# Side-chain swaps in a nanobody against a PUA-like domain

A threonine ends a short, largely polar strand near the N-terminus of the target, the PUA-like domain-containing protein of the ribosomal RNA small subunit methyltransferase E family from a Pelagibacterales bacterium. The binder is a nanobody. All structures and binding effects here are computed, and none is measured.

Target sequence: MSNIRLFFEKSLSLNLNSTLDKSQSHYLSKVMRINIGKSFSLFNQSGEWEAKVENIDKGIVEFLVIKKLRSANREKEIWLAFAPIN

Starting nanobody: QVQLVEYGGGSVQAGGYLRLSCVASGSTSSIFLMGWYRQAPGKERELVASITSRGRTNYADSVKGRFTISRDNAKNTVYLQMNSLKPEDTAVYYCAANLYGSSGIDYWGQGTQVTVSS

Backbone model:
């Protein structure tokens, strides 16, 4: 299934419970209109991870990382350095 | 603008119990998550347990079933009940806070020593 993919600057790990910044929260909640309980992906140097929306409060998306989708590899290292921040 | 102070550290024999508390002060309404990390000599700081403002908890596998995190919002305090302590739980325990809209931990306490002897 097609999935929303967001770059996450900080470390990602299984069971990470955190929030998105205001820009990414607005994108996910208002532009993409994601609902609580739906999944999206986060990616950075460690690979790509599935995250679930746990709540949207004060315009801020709360999420839980529920599984690792794929590891980064040599072919992706260059494009991860250029991933858009949005 | 958040200060975190840990209480309750100390020495105990294996199989014993300790309860840590962390009192938050300052701009506490902006806190999304509070939690406990620990660092043993020569090791990296690792998550022990965390609790969100809505009460969702998360635990490291090594402490599941032995440690319980809880939160008293009226006192801006988070607790870590540590049962069935083992020597490998020996570490400096740090309170941590993550603010809404921020990535990762924004504030750390000064740490409290927990020593578990065999």
């Amino acid at each position: 299934m097609s999935n929303i993919r967001l770059f996450f600057e900080k470390s990602l790990s299984l069971n990470l419970n955190s929030t998105l910044d205001k820009s990414q929260s607005h994108y996910l909640s208002k532009v993409m209109r994601i609902n609580i309980g739906k999944s999206f992906s986060l990616f950075n140097q460690s690979g790509e991870w599935e995250a679930k929306v746990e709540n949207i409060d004060k315009g801020i998306v709360e999420f839980l990382v529920i599984k690792k989708l794929r590891s980064a590899n040599r072919e992706k290292e260059i494009w991860l350095a250029f991933a858009p921040i949005n | 603008q958040v200060q975190l102070v840990e209480y309750g550290g100390g020495s105990v024999q294996a199989g014993g119990y300790l309860r840590l508390s962390c009192v938050a002060s300052g701009s506490t309404s902006s806190i999304f998550l509070m939690g406990w990390y620990r660092q043993a000599p020569g090791k990296e700081r690792e998550l022990v347990a965390s609790i969100t403002s809505r009460g969702r908890t998360n635990y490291a596998d090594s402490v599941k079933g032995r440690f319980t995190i809880s939160r008293d919002n009226a006192k801006n305090t988070v607790y870590l009940q540590m049962n069935s302590l083992k020597p490998e739980d020996t570490a400096v325990y740090y309170c941590a806070a993550n603010l809404y809209g921020s990535s990762g931990i924004d504030y750390w306490g000064q740490g409290t020593q927990v020593t578990v002897s065999s």

Numbering runs sequentially along each chain and follows no antibody scheme. Target residues are marked as such, and all others belong to the binder. Each mutant is built on the best design so far.

## L33S+Y100W

L33 in CDR1 and Y100 in CDR3 have no defined partners, since the starting design cannot be placed reliably. Next to that design, the L33S+Y100W mutant is predicted to bind better, and both swaps are kept. S33 hydrogen-bonds to the backbone of target N17, while W100 lies against target D57, K58 and I60. The broad indole plausibly provides an anchor, though either swap could be responsible.

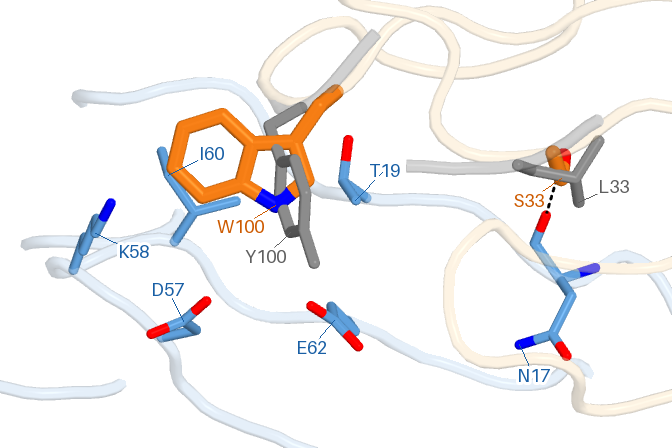
Y100W and L33S near target N17, D57, K58 and I60, with old side chains gray, new ones orange and target residues blue. Each close-up shows one of several predicted models, with close polar atoms joined by dashes; some don't hold up in repeat predictions, and the text doesn't count them.

## F32R+G101D

F32 in CDR1 rests against target S18, T19 and E62, and the G101 backbone in CDR3 hydrogen-bonds to target T19. With F32R+G101D present, the predicted hold loosens sharply. No reliable pose remains, perhaps because charges replace both a flat ring and a flexible glycine beside the strand.

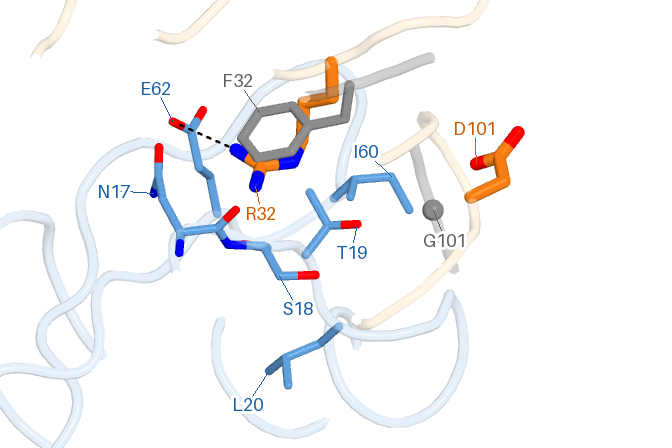
F32R and G101D near target S18, T19 and E62.

## S33F+N98H+I105V

S33 bonds to the backbone of target N17. In CDR3, N98 hydrogen-bonds to target S18, and I105 grazes target K10 and L16. If we introduce S33F+N98H+I105V, we expect much looser binding. The mutant has no dependable placement, so its contacts cannot identify the cause.

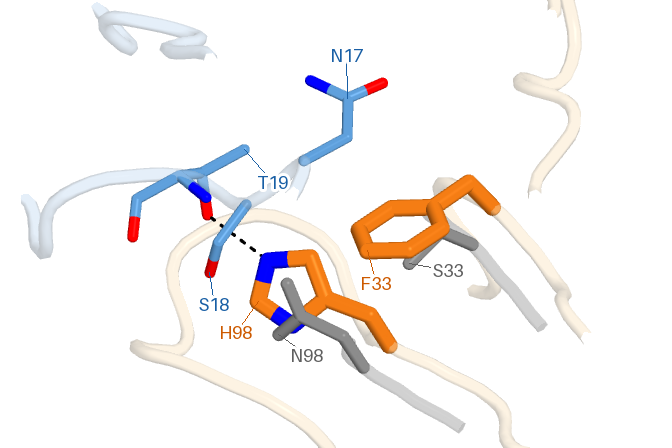
N98H and S33F near target N17, S18 and T19.

## L99K+S102D+D106E

In CDR3, L99 brushes target T19, the S102 backbone bonds to that same threonine, and D106 forms a salt bridge with target K10. The L99K+S102D+D106E mutant is predicted to bind better than the best design so far and replaces it.

K99 makes only light contact, the D102 backbone bonds to target K10, and E106 lies along that lysine while hydrogen-bonding to target S11. Elsewhere, framework Y37 gains a bond to target S13, and N98 loses its bond to target S18. Wider engagement of the target loop may explain the gain.

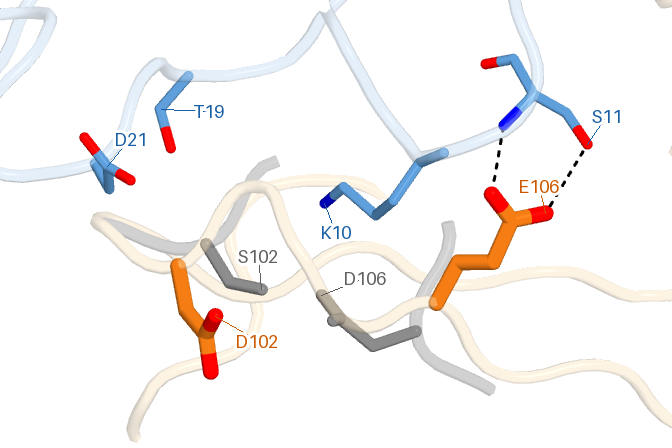
S102D and D106E near target K10, S11 and T19.

## N98L+W100N+D102N

N98 lightly touches the target strand, and the D102 backbone bonds to target K10. W100 covers target T19, D57, K58 and I60 and hydrogen-bonds to target E62. With N98L+W100N+D102N, the modelled grip weakens greatly. L98 meets target S18 and N102 shifts to target F8 and D21, but N100 only skims target T19. Losing the aromatic surface is a likely contributor.

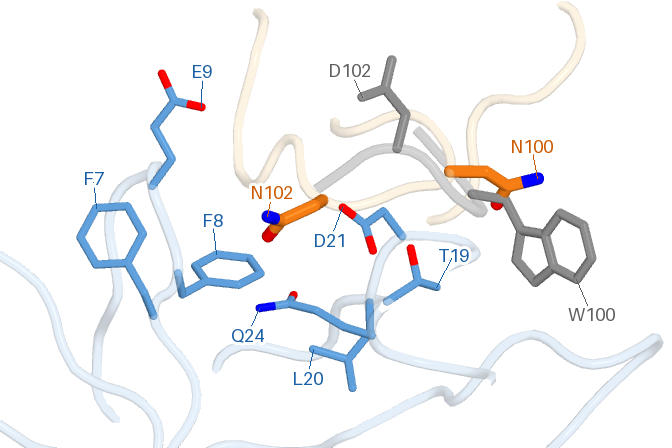
D102N and W100N near target F8, T19 and D21.

## S33N+G101E

S33 bonds to the backbone of target N17, and the G101 backbone to target T19. Introducing S33N+G101E gives much weaker predicted binding. The pose becomes uncertain. As G101D also accompanies a lost pose, an acid may be awkward here, although neither is tested alone.

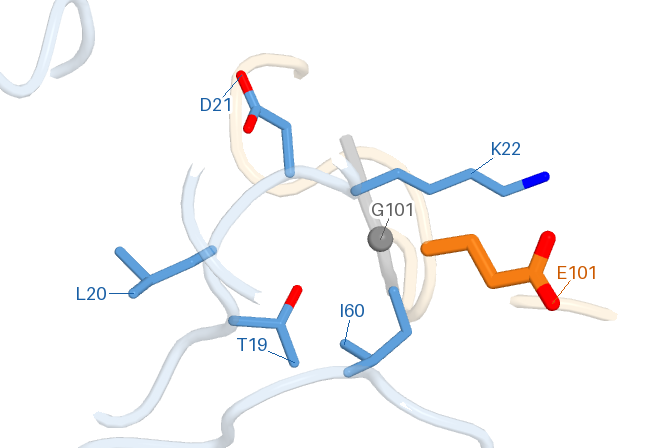
G101E near target T19, K22 and I60.

## G101D+S103N

G101 bonds to target T19, and nearby S103 nestles against target F8 and L20. Compared with the best design so far, the G101D+S103N mutant is computed to bind far worse. D101 keeps the backbone bond and reaches target I60, while N103 trades target L20 for D21. Putting a carboxylate beside an isoleucine may carry a desolvation cost.

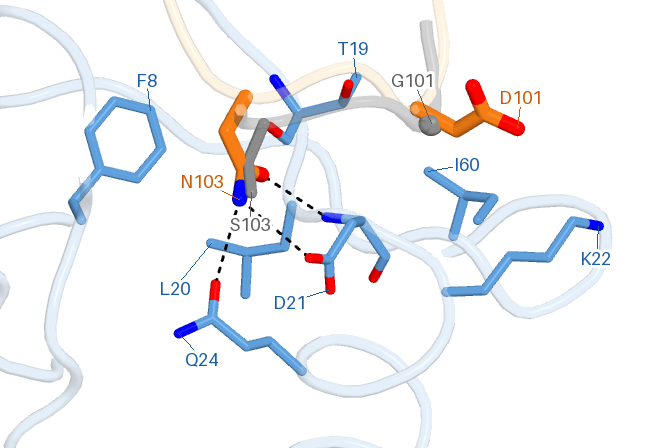
S103N and G101D near target F8, T19, D21 and I60.

## R54S+I105V

R54 in CDR2 forms salt bridges with target D57 and E62, and the I105 backbone bonds to target K10. With R54S+I105V in place, the predicted hold stays about the same, and the swaps are not kept. S54 has no lasting partner, and V105 only grazes target K10. The salt bridges may be worth little, since water competes well for exposed charges.

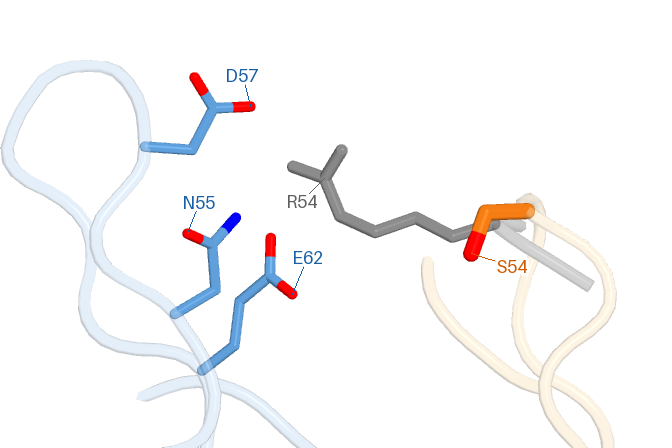
R54S near target N55, D57 and E62.

## W100Y+G101L

W100 spans target T19, D57, K58 and I60, beside the bond from G101 to target T19. If we introduce W100Y+G101L, predicted binding drops steeply. Y100 keeps target T19 and the bond to target E62 but gives up the rest, while L101 meets target I60 and loses the backbone bond. A smaller ring and a bulkier neighbor probably seat the loop less well.

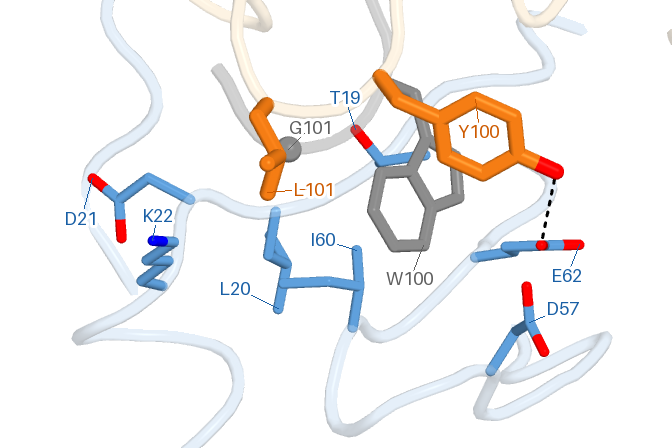
W100Y and G101L near target T19, D57, I60 and E62.

## R54N+G101L

R54 pairs with target D57 and E62, and G101 bonds to target T19. Against the best design so far, the R54N+G101L mutant is predicted to bind worse. N54 hydrogen-bonds to target E62, and L101 retains the backbone bond while touching target D21, K22 and I60. However, S33 and T52 let go of target N17, and Y37 of target S13. Accommodating the leucine may shift the whole binder.

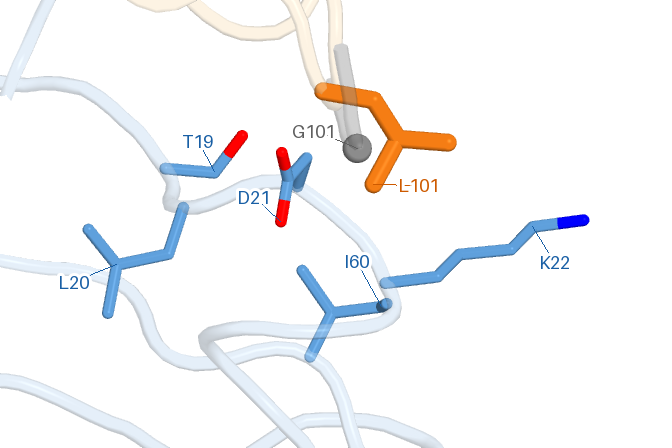
G101L near target T19, D21, K22 and I60.

## W100G+G101S

W100 supplies the broad contact around target I60, and G101 the backbone bond to target T19. With W100G+G101S present, the computed hold slackens markedly. S101 bonds extensively with target T19 and touches target L20, but G100 scarcely reaches the strand. The added hydrogen bonds apparently cannot make up for the missing indole.

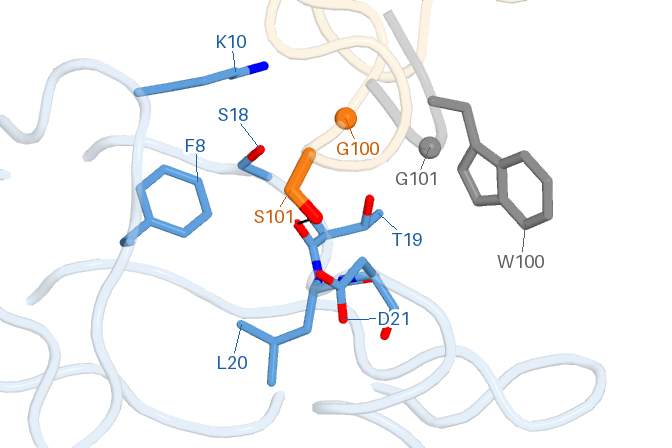
G101S and W100G near target S18, T19 and L20, with the old binder laid onto the new pose.

## F32N+S103N

F32 covers target N17, S18, T19 and E62, while S103 contacts target F8 and L20. On introducing F32N+S103N, we expect far looser binding. N103 adds hydrogen bonds to target D21 and Q24, but N32 retains only target T19, and Y37 loses target S13. The ring's coverage of the strand probably matters more than the new polar contacts.

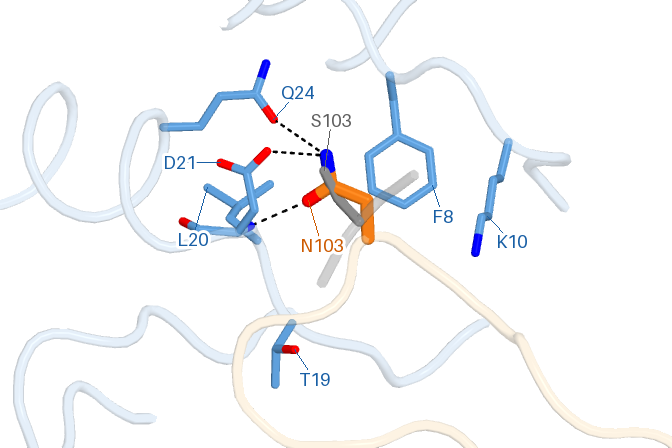
S103N near target F8, L20, D21 and Q24.

## S50R+S103L

S50 in CDR2 sits at the edge of contact with target N15 and N17, and S103 fits against target F8 and L20. The S50R+S103L mutant is predicted to bind far worse than the best design so far. It settles into no clear pose. Both swaps enlarge a serine facing the target, so crowding is possible.

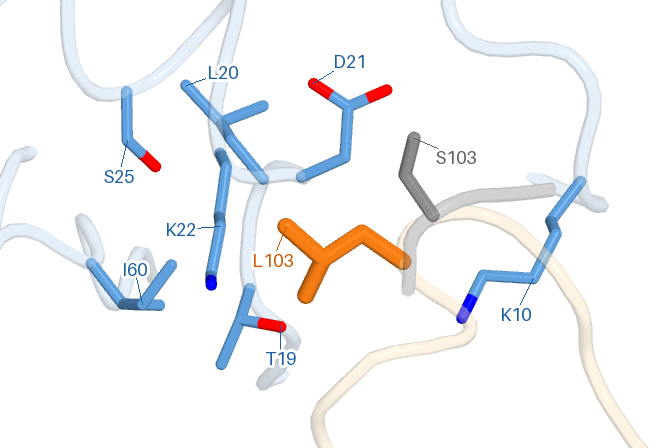
S103L near target T19, L20 and D21, with the mutant laid onto the earlier design's pose.

## T52Q+I105Q

T52 in CDR2 leans on target N17, and the I105 backbone bonds to target K10. With T52Q+I105Q, the predicted hold loosens. Q52 adds a hydrogen bond to target N17, and Q105 preserves the backbone bond. N58 loses its own bond to target N17 and Y37 its bond to target S13, but these changes do not clearly explain the result.

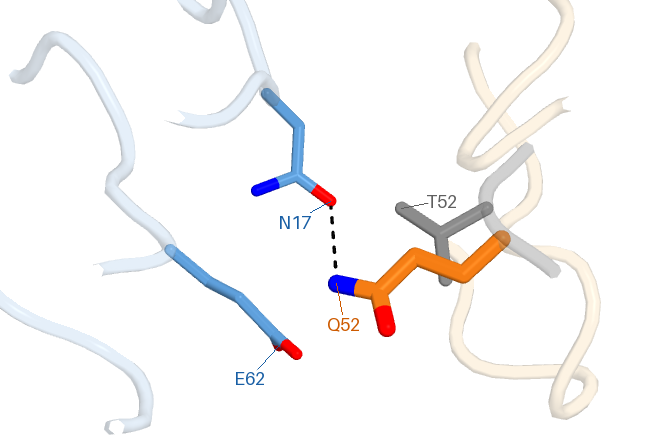
T52Q near target N17 and E62.

## S33F+E106D

S33 bonds to the backbone of target N17, while E106 contacts target K10 and hydrogen-bonds to target S11. If we introduce S33F+E106D, the prediction is tighter binding, and both swaps are carried forward.

F33 lies against target L16 and N17, and D106 restores the original salt bridge with target K10. Nonpolar contact with the leucine and the recovered charge pair could each help. S33F also appears in an earlier mutant that loses its pose, so that loss probably reflects its partner swaps or the earlier CDR3.

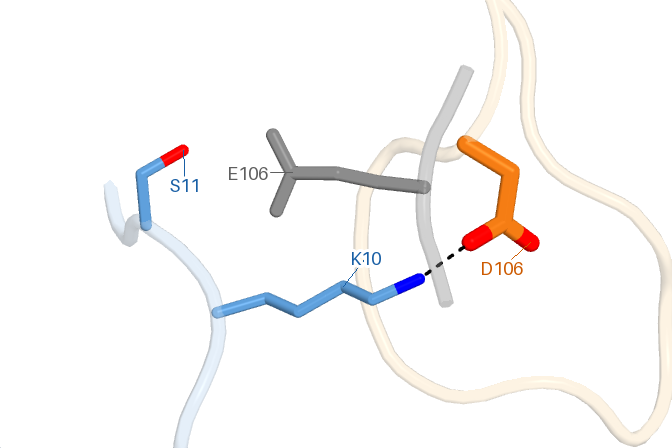
E106D near target K10 and S11.

## D102F+S103T

The D102 backbone now bonds to target T19. S103 touches target F8 and bonds to the backbone of target T19 and D21. Next to the best design so far, the D102F+S103T mutant binds worse in the model. F102 keeps the backbone bond without gaining a partner for its ring. T103 touches target F8, L20 and D21 but lacks the serine's hydrogen bonds, suggesting that even an added methyl disturbs this fit.

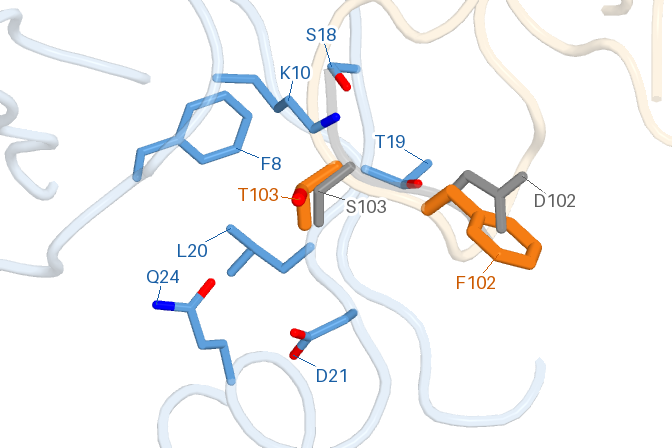
S103T and D102F near target F8, T19, L20 and D21.

## R54S+W100Y

R54 bridges to target D57 and E62, and W100 contacts both acids as well as target T19 and I60. With R54S+W100Y present, the expected grip weakens. S54 again has no steady partner. Y100 keeps much of the contact and bonds to the backbone of target D57, but S103 loses its bonds to the target backbone. Since R54S is tolerated alongside I105V, the smaller ring is the likelier cause.

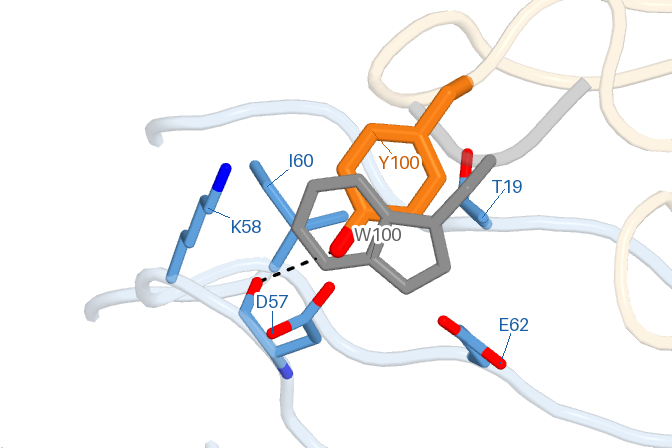
W100Y near target T19, D57, I60 and E62.

## F32Q+S103H

F32 lies across target N17, S18, T19 and E62, and S103 bonds to the backbone of target T19 and D21. Introducing F32Q+S103H leads to much weaker predicted binding. No trustworthy pose emerges. This fits the other losses at both positions, which suggest a need for a ring at 32 and little bulk at 103.

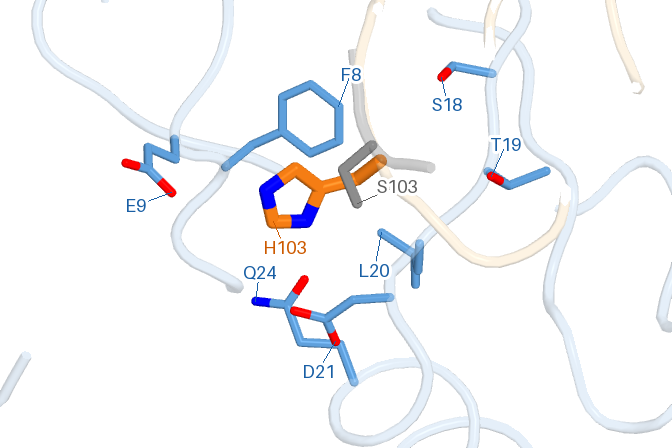
S103H near target F8, T19 and D21.

## R56N+N98D

R56 in CDR2 forms a salt bridge with target E54, and N98 bonds to the backbone of target N17. The R56N+N98D mutant is predicted to bind better than the best design so far, and both swaps are kept.

N56 only brushes target N17, while D98 hydrogen-bonds to target S18. Framework L47 gains contact with target L16, and the D102 and S103 backbones bond to target K10. A carboxylate is a good acceptor for a serine hydroxyl, which may help seat CDR3, but the swaps are not tested separately.

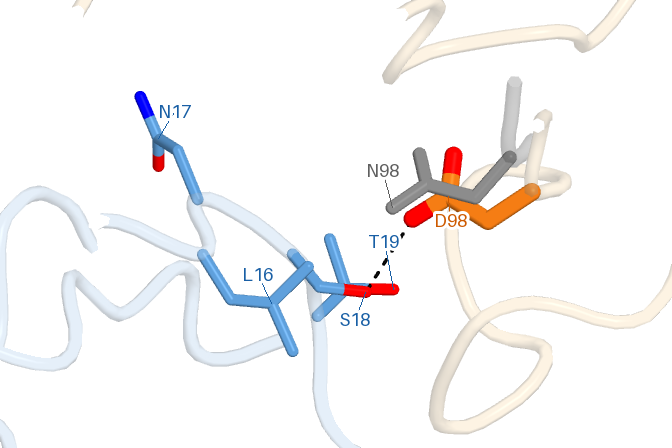
N98D near target L16, N17, S18 and T19.

## What this target wants from a binder

The R56N+N98D mutant is the best design overall, with a confidently modelled interface and far better predicted binding than the start. Its net changes are L33F, R56N, N98D, L99K, Y100W and S102D.

Final nanobody: QVQLVEYGGGSVQAGGYLRLSCVASGSTSSIFFMGWYRQAPGKERELVASITSRGNTNYADSVKGRFTISRDNAKNTVYLQMNSLKPEDTAVYYCAADKWGDSGIDYWGQGTQVTVSS

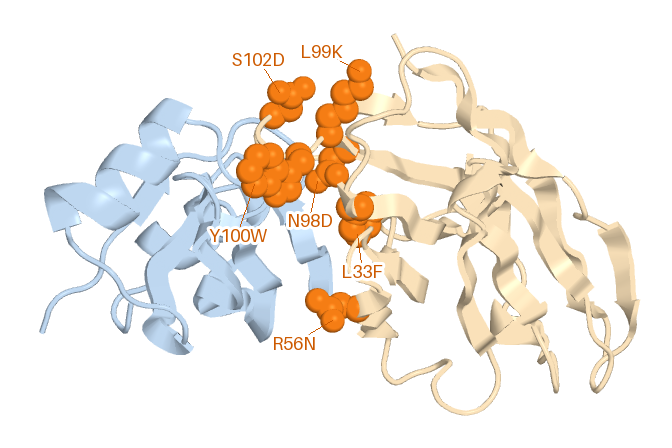
The final complex, with the target pale blue, the binder pale orange and side chains that differ from the start as orange spheres.

The predictions favor aromatic cover along the target strand from N15 to T19 and beside it. F32 lies over target S18, T19 and E62, F33 over target L16 and N17, and W100 over target T19, D57 and I60. L47 and I105 add nonpolar contact with target L16.

Polar contacts complete the modelled interface. G101 and S103 bond to target T19 through their backbones, and an aspartate at 98 suits target S18. Target K10 pairs with D106 and the CDR3 backbone, while Y37 and the Y59 backbone reach target S13 and N15. The salt bridges from R54 appear more dispensable.

The predictions argue against polar replacements for F32, smaller residues at 100, and anything larger than glycine at 101 or serine at 103. Every mutant with such a swap is predicted to bind worse, even when it gains hydrogen bonds. Because the swaps always come in groups, these preferences are inferred from recurring patterns.